The nanobody in this example covers a surface of a Cro/Cl family transcriptional regulator from Bacillota. The surface runs along a helix near the N terminus, across the following loop and onto neighbouring helices rich in basic side chains. The structures and binding effects described here all come from computation, not experiment.

Target sequence: MLNHKMKIARMEKGYTQQQLAQKIGITRQTISLIEKGAYNPSLKLCMEICYELEKTLDQLFWIDKEGD

Starting nanobody: QVQLVESGGGLVQAGGSLRLSCAVSGRTEYIETAGWFRQAPGKEREFVAGILWDDDFTYVADSAKGRFTISRDNAKNSVYLQMDSLKPEDTALYYCAAWLDDDYVDDPALRNYLYWGQGTQVTVSS

Backbone model:
């Protein structure tokens, strides 16, 4: 599941994936996988992303349940 | 490697409309997203609107929601910002920006993943 909200928040800050990765201390590839929905980050990593992008967990990582 | 040229700025009365254009050229096959920022004198640059290149998903900042619309023309590699119901506080230098997709760029000559235009001035008088 693509994470458009995270991609948009990164755009709001004017960051490339590499710049965001460097600020958080992870790889660019990890940022890419999170944005593509191919990697489920730990709560701690989600919080670090939220602090850097100045967003809350529900703004970036809330997903709707499918099939309800 | 990617060039952005803005146009369409100008002087307009409050309540009026303008349409900004951003022509994108060069290695456009790698574009992931594009957007508009603005900077008023003495203020920090702020995000206005963005568009995801592949699925045309759009997002507009709260300050412009309901008044501004971002779009693009795939055939012309152009990004547009339609600005309606303009207010004096919208006065700023407007910049187009484009982000390249880091996953597809294996060309060492493409070192920058974020490109900016030179800006186009929008002035809204009361």
């Amino acid at each position: 599941m693509l994470n458009h909200k995270m991609k948009i928040a990164r755009m709001e800050k004017g960051y490339t994936q590499q710049q965001l990765a460097q600020k958080i201390g992870i790889t660019r590839q990890t940022i890419s996988l999170i944005e593509k929905g191919a990697y489920n980050p730990s709560l701690k990593l989600c919080m670090e992303i939220c602090y850097e992008l100045e967003k809350t967990l529900d703004q970036l990582f809330w997903i709707d349940k499918e099939g309800d | 490697q990617v060039q952005l040229v803005e146009s369409g700025g100008g002087l307009v009365q409050a309540g009026g409309s303008l349409r900004l254009s951003c022509a994108v050229s060069g290695r456009t096959e790698y574009i992931e997203t594009a957007g508009w920022f603005r900077q008023a004198p003495g203020k920090e640059r702020e995000f206005v609107a963005g568009i995801l290149w592949d699925d045309d998903f759009t997002y507009v900042a709260d300050s412009a929601k309901g008044r501004f619309t971002i779009s693009r023309d795939n055939a012309k590699n152009s990004v547009y910002l339609q600005m309606d119901s303009l207010k004096p506080e919208d006065t700023a230098l407007y910049y187009c920006a484009a982000w390249l997709d880091d996953d597809y760029v294996d060309d060492p000559a493409l070192r920058n993943y974020l490109y900016w235009g030179q800006g186009t001035q929008v002035t809204v008088s009361s």

Numbering is sequential along each chain, with no antibody scheme applied. At the outset, the binder's CDR2 lies against target His4 and Ile8, while its Thr33, Phe47 and Trp99 surround target Met11. Binder Glu32 forms salt bridges with target Lys7 and Arg10, and binder Asp103 with target Arg28 and Lys36. Each candidate carries substitutions in the binder and is compared with the template, the best design up to that point.

## Candidate 1: two CDR3 positions

Asp102Tyr + Leu114Gln ranks far better than the starting design and becomes the template. Asp102 meets only target Arg28, whereas the larger tyrosine also reaches Thr16 and Gln17. Leu114 merely grazes the target loop, but glutamine rests against its Thr16 and hydrogen bonds to the Gly14 backbone. Fuller coverage of this loop probably helps, although neither substitution can be credited alone.

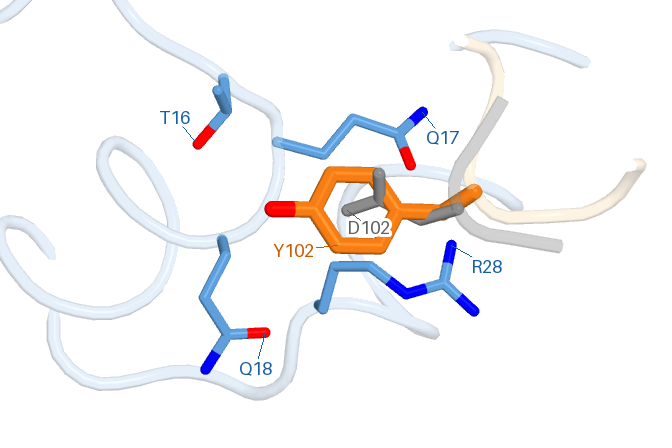
Asp102Tyr, with the old side chain in gray, the new one in orange and target Thr16, Gln17, Gln18 and Arg28 in blue. Each close-up shows one of several predicted models, with close polar atoms joined by dashes; a bond that most other predictions lack is treated as absent in the text.

## Candidate 2: positions 34 and 103

Ala34Trp + Asp103Glu ranks far worse, and no reliable bound arrangement emerges. In the template, Ala34 of CDR1 brushes target Met11, and Asp103 supplements its salt bridges with a hydrogen bond to target Ser32. Tryptophan may be too bulky, or the longer glutamate may upset this polar network.

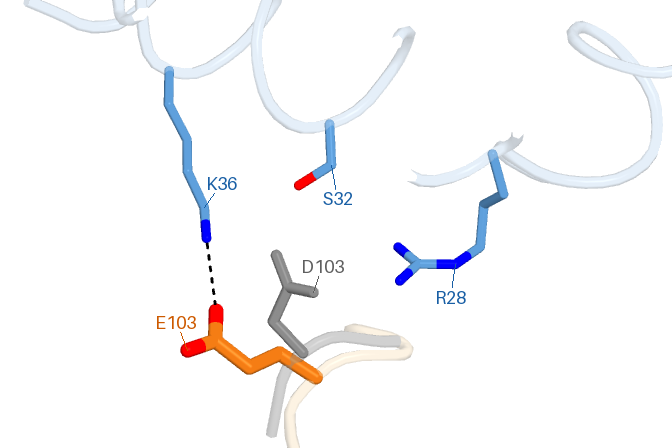
Asp103Glu near target Arg28, Ser32 and Lys36.

## Candidate 3: positions 32 and 50

With Glu32Lys + Gly50Arg, the design ranks far worse and its placement is uncertain. Lysine reverses the charge of a CDR1 residue that pairs with target Lys7 and Arg10. Arginine adds bulk and charge where CDR2 passes close to the nonpolar target Ile8. Either could be responsible.

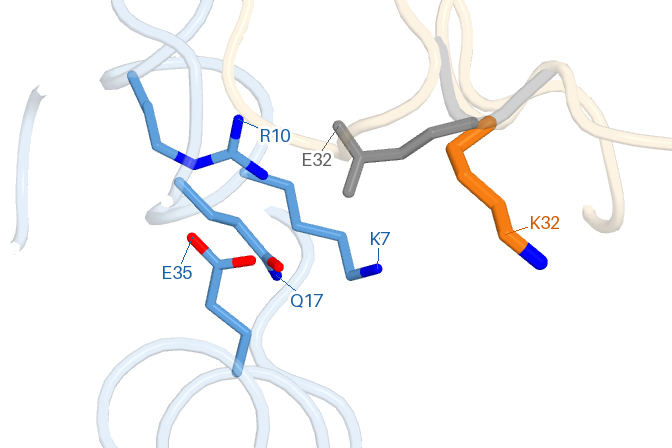
Glu32Lys, laid onto the earlier design's pose, with target Lys7, Arg10, Gln17 and Glu35.

## Candidate 4: position 50

Gly50Ser on its own ranks worse. Glycine skims target Ile8, and serine adds only a faint contact with Met11. The contacts do not explain the decline, but a hydroxyl may be poorly accommodated beside these nonpolar side chains.

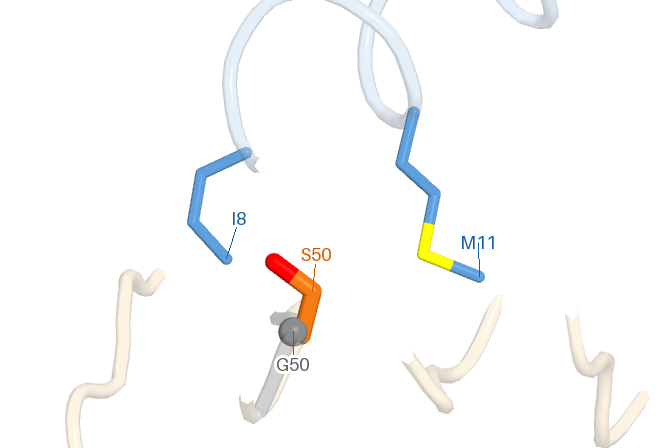
Gly50Ser beside target Ile8 and Met11.

## Candidate 5: two phenylalanines

Gly50Phe + Tyr102Phe ranks far worse, without a dependable model of the complex. Position 102 loses only a hydroxyl, while position 50 gains a whole ring beside target Ile8. Since serine is already unfavourable at 50, crowding there is the likelier cause, though the pair leaves this unproven.

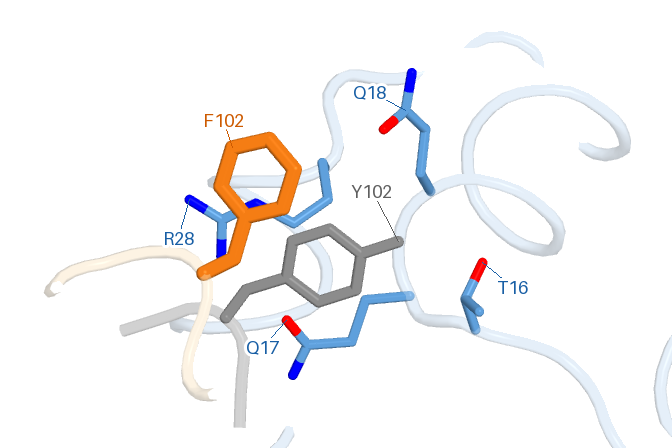
Tyr102Phe with target Thr16, Gln17, Gln18 and Arg28.

## Candidate 6: an amide at 102

The single substitution Tyr102Asn ranks worse. Asparagine keeps the contact with target Arg28 but gives up Thr16 and Gln17. It resembles the original aspartate in size and seems too short to span this site.

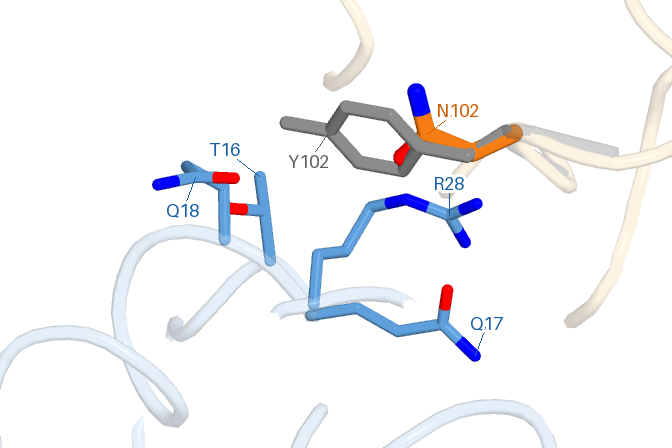
Tyr102Asn facing target Thr16, Gln17, Gln18 and Arg28.

## Candidate 7: serine at 55

Asp55Ser leaves the ranking about unchanged, so the template stays. This CDR2 aspartate lies against target His4 and hydrogen bonds to it, while serine hardly reaches it. That bond apparently contributes little to predicted binding.

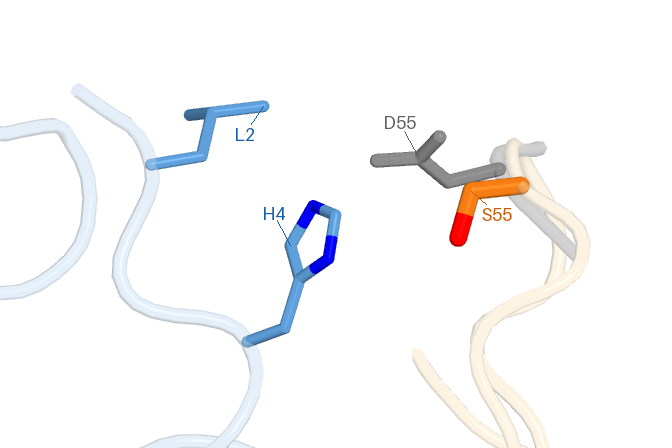
Asp55Ser near target Leu2 and His4.

## Candidate 8: positions 59, 99 and 102

Tyr59Arg + Trp99Glu + Tyr102His ranks far worse. Arg59 retains contact with target Ile8 and forms a salt bridge with Glu12, but approaches the like-charged target Lys55. Glu99 pairs with target Arg10, which binder Glu32 releases. Gone are the tryptophan's contacts with target Met11, Gly14 and Tyr15, including its hydrogen bond to the Tyr15 backbone. His102 hydrogen bonds to target Gln17 but leaves Thr16.

The new salt bridges evidently fail to compensate. Losing the broad indole surface is a plausible cause, but it is not tested separately.

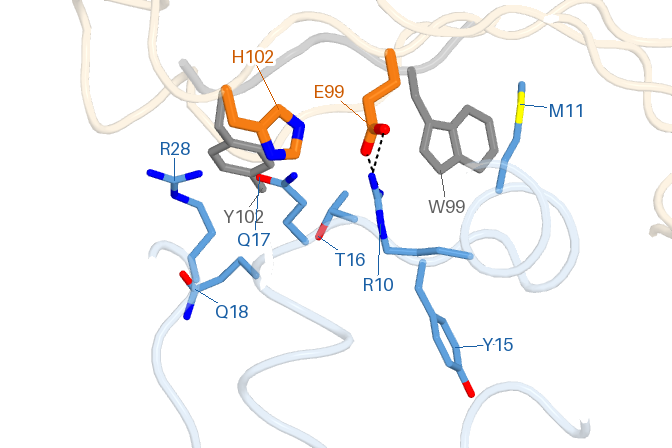
Trp99Glu and Tyr102His among target residues including Arg10, Met11, Tyr15, Gln17 and Arg28.

## Candidate 9: glutamate at 55

Asp55Glu ranks level with the template and is not kept. Glutamate still leans on target His4 but lacks the hydrogen bond. Together with the serine result, this suggests a tolerant position.

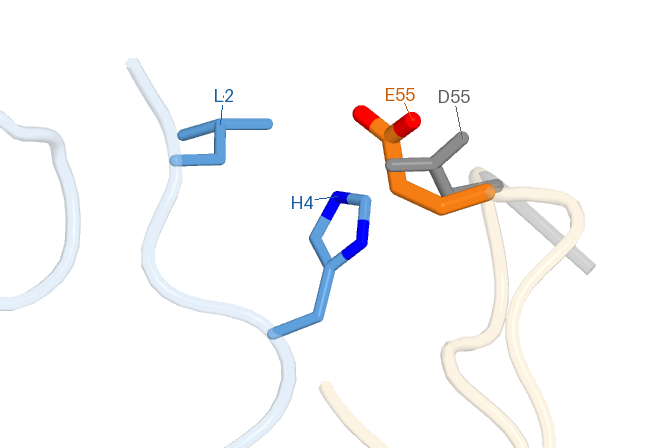
Asp55Glu near target Leu2 and His4.

## Candidate 10: valine at 102

Substituting Tyr102Val makes the design rank worse. Like asparagine, valine touches target Arg28 while missing Thr16 and Gln17. A polar and a nonpolar side chain lose the same contacts, which points to insufficient reach.

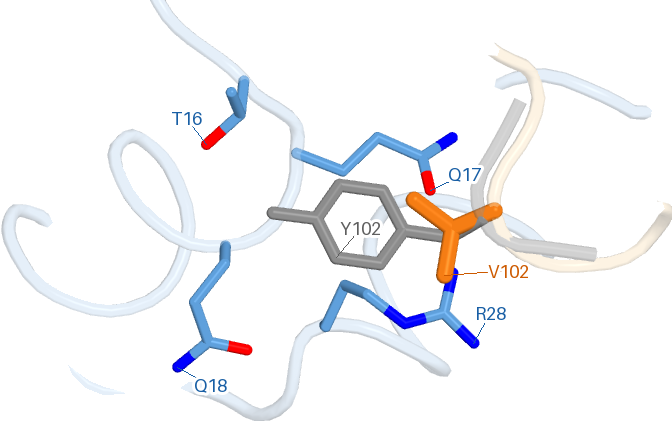
Tyr102Val facing target Thr16, Gln17, Gln18 and Arg28.

## Candidate 11: position 51

Ile51Val makes no appreciable difference to the ranking, and the template is retained. Both side chains have only marginal contact with target Ile8, so trimming this CDR2 residue removes little. Binder Asp55 also loses its packing against target His4, at no evident cost.

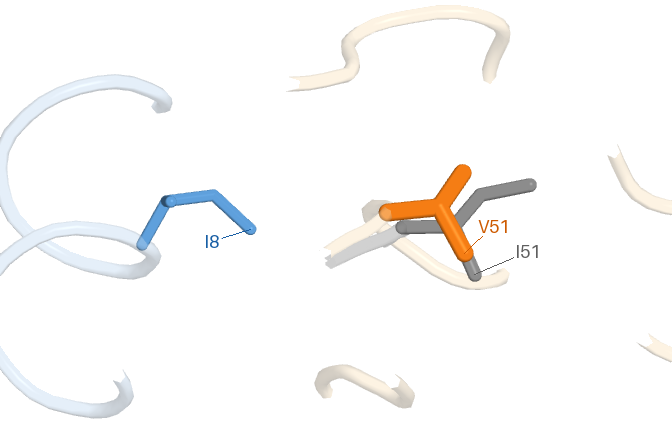
Ile51Val near target Ile8.

## Candidate 12: CDR1 and CDR2 together

Glu32Tyr + Leu52Trp + Phe57Val ranks far worse and cannot be placed convincingly on the target. Tyrosine cannot replace the salt bridges to target Lys7 and Arg10. In the template, Leu52 fits against target His4, Lys7 and Ile8, and Phe57 against His4, Lys5 and Ile8. Enlarging one and shrinking the other may spoil their fit along the helix.

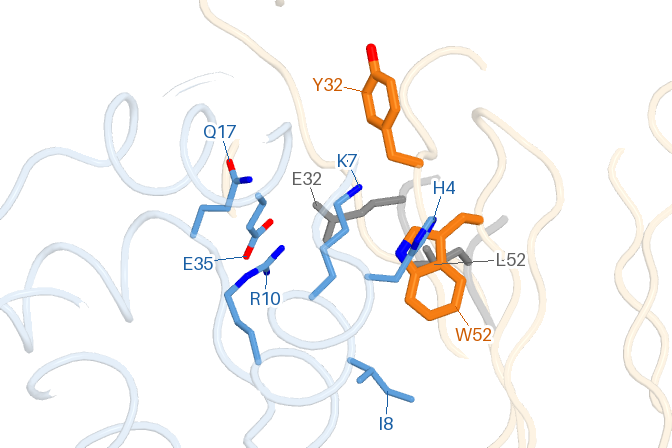
Leu52Trp and Glu32Tyr with target His4, Lys7, Ile8, Arg10, Gln17 and Glu35.

## Candidate 13: glutamate at 102

Tyr102Glu ranks better and takes over as the template. Glutamate preserves the contacts with target Thr16, Gln17 and Arg28 and adds hydrogen bonds to the backbone of Gln17 and Gln18. Backbone amides at the start of a helix are good partners for a carboxylate, which may explain the gain. Charge alone seems insufficient, since the shorter aspartate of the starting design makes no such bonds.

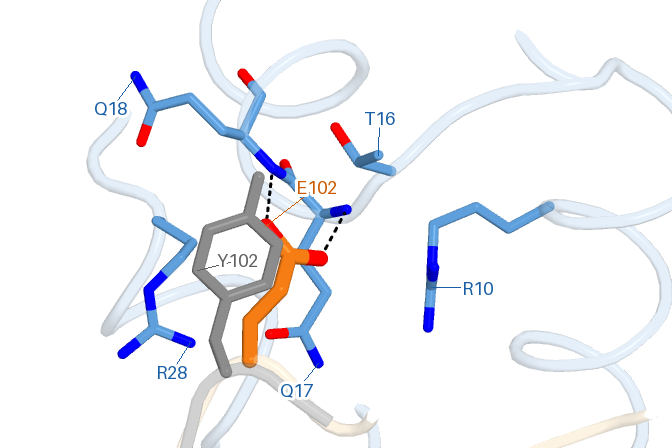
Tyr102Glu with target Arg10, Thr16, Gln17, Gln18 and Arg28.

## Candidate 14: two asparagines

Against the updated template, Glu102Asn + Gln114Asn ranks far worse. Asn102 again meets only target Arg28, forfeiting the backbone hydrogen bonds. Asn114 loses the bond to target Gly14 and just skims Thr16. Both shorter side chains withdraw from the loop region, and both may contribute.

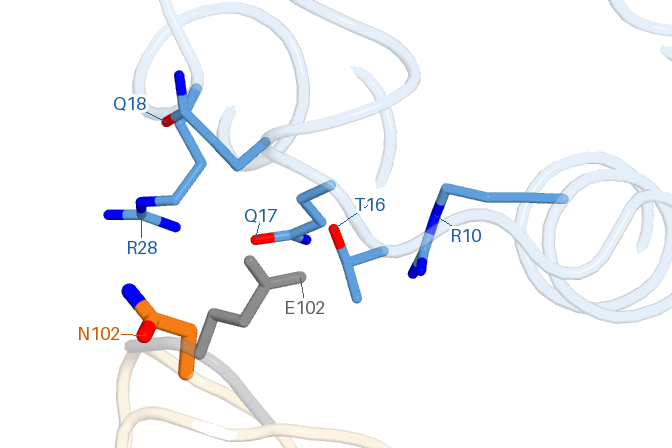
Glu102Asn with target Arg10, Thr16, Gln17, Gln18 and Arg28.

## Candidate 15: positions 57, 113 and 114

The combination Phe57Tyr + Tyr113Leu + Gln114Leu ranks far worse. Tyr57 keeps the phenylalanine's contacts with target His4, Lys5 and Ile8, and position 113 remains only lightly engaged with Thr16. The clearest change is at 114, where leucine holds no stable contact with the target. Binder Thr33 also leaves target Ile8. The CDR3 substitutions are therefore the stronger suspects.

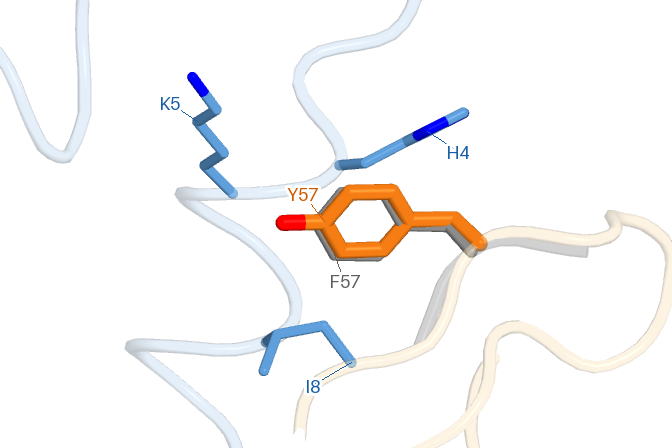
Phe57Tyr beside target His4, Lys5 and Ile8.

## Candidate 16: positions 33, 57 and 114

Thr33Ser + Phe57Tyr + Gln114Val ranks better, and all three are carried forward. In CDR1, Ser33 contacts target Met11 where threonine met Ile8. Tyr57 keeps target His4 and Ile8 but leaves Lys5. Val114 loses the hydrogen bond to target Gly14 yet stays against Thr16. Elsewhere, binder Leu52 gains target Met11 and binder Tyr113 settles against Thr16, while binder Glu32 moves away from the like-charged target Glu35.

No single substitution can claim the gain. However, Tyr57 is clearly compatible with a good ranking, and the hydrogen bond from position 114 appears dispensable when contact with target Thr16 remains.

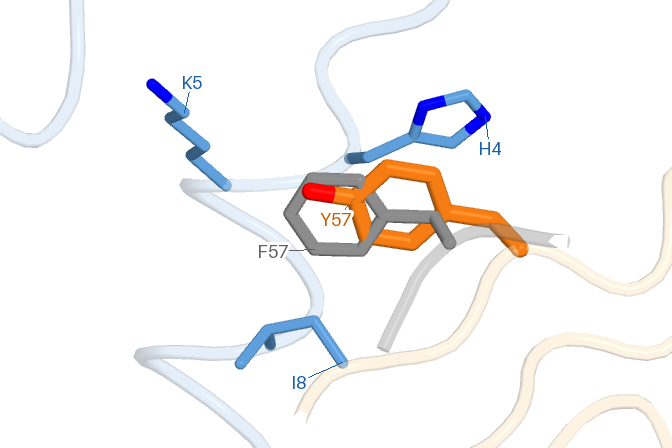
Phe57Tyr in this candidate, with target His4, Lys5 and Ile8.

## The resulting design

Candidate 16 is the best design overall. It ranks far better than the start and has a confidently predicted interface. Its net substitutions are Thr33Ser + Phe57Tyr + Asp102Glu + Leu114Val.

Final nanobody: QVQLVESGGGLVQAGGSLRLSCAVSGRTEYIESAGWFRQAPGKEREFVAGILWDDDYTYVADSAKGRFTISRDNAKNSVYLQMDSLKPEDTALYYCAAWLDEDYVDDPALRNYVYWGQGTQVTVSS

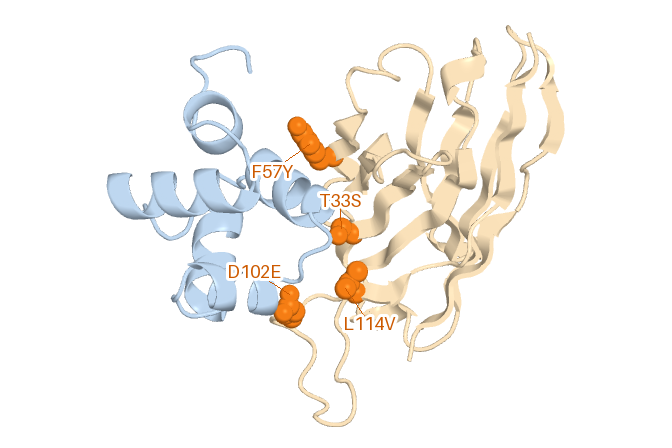
The whole final complex, with the target in pale blue, the binder in pale orange and the side chains that differ from the start as orange spheres.

## What the target asks of a binder

The predictions favour nonpolar and aromatic side chains over target Ile8 and Met11, supplied by binder Phe47, Leu52, Tyr57, Tyr59 and Trp99. Acidic residues suit the basic patches, with binder Glu32 facing target Lys7 and Arg10, and binder Asp103 facing Arg28 and Lys36. The case for keeping these residues rests on modelled contacts and, for some, on combined substitutions.

The clearest preference is at binder position 102, where glutamate has both the reach and the chemistry to engage the backbone of target Gln17 and Gln18. Position 114 appears to need steady contact with target Thr16, as valine or glutamine provides. Positions 51 and 55 tolerate the modest changes tried.

The predictions argue against short side chains at 102 and against replacing Gly50. More tentatively, they also discourage adding bulk at 34 or 52, removing the negative charge at 32, and trading Trp99 for a salt bridge.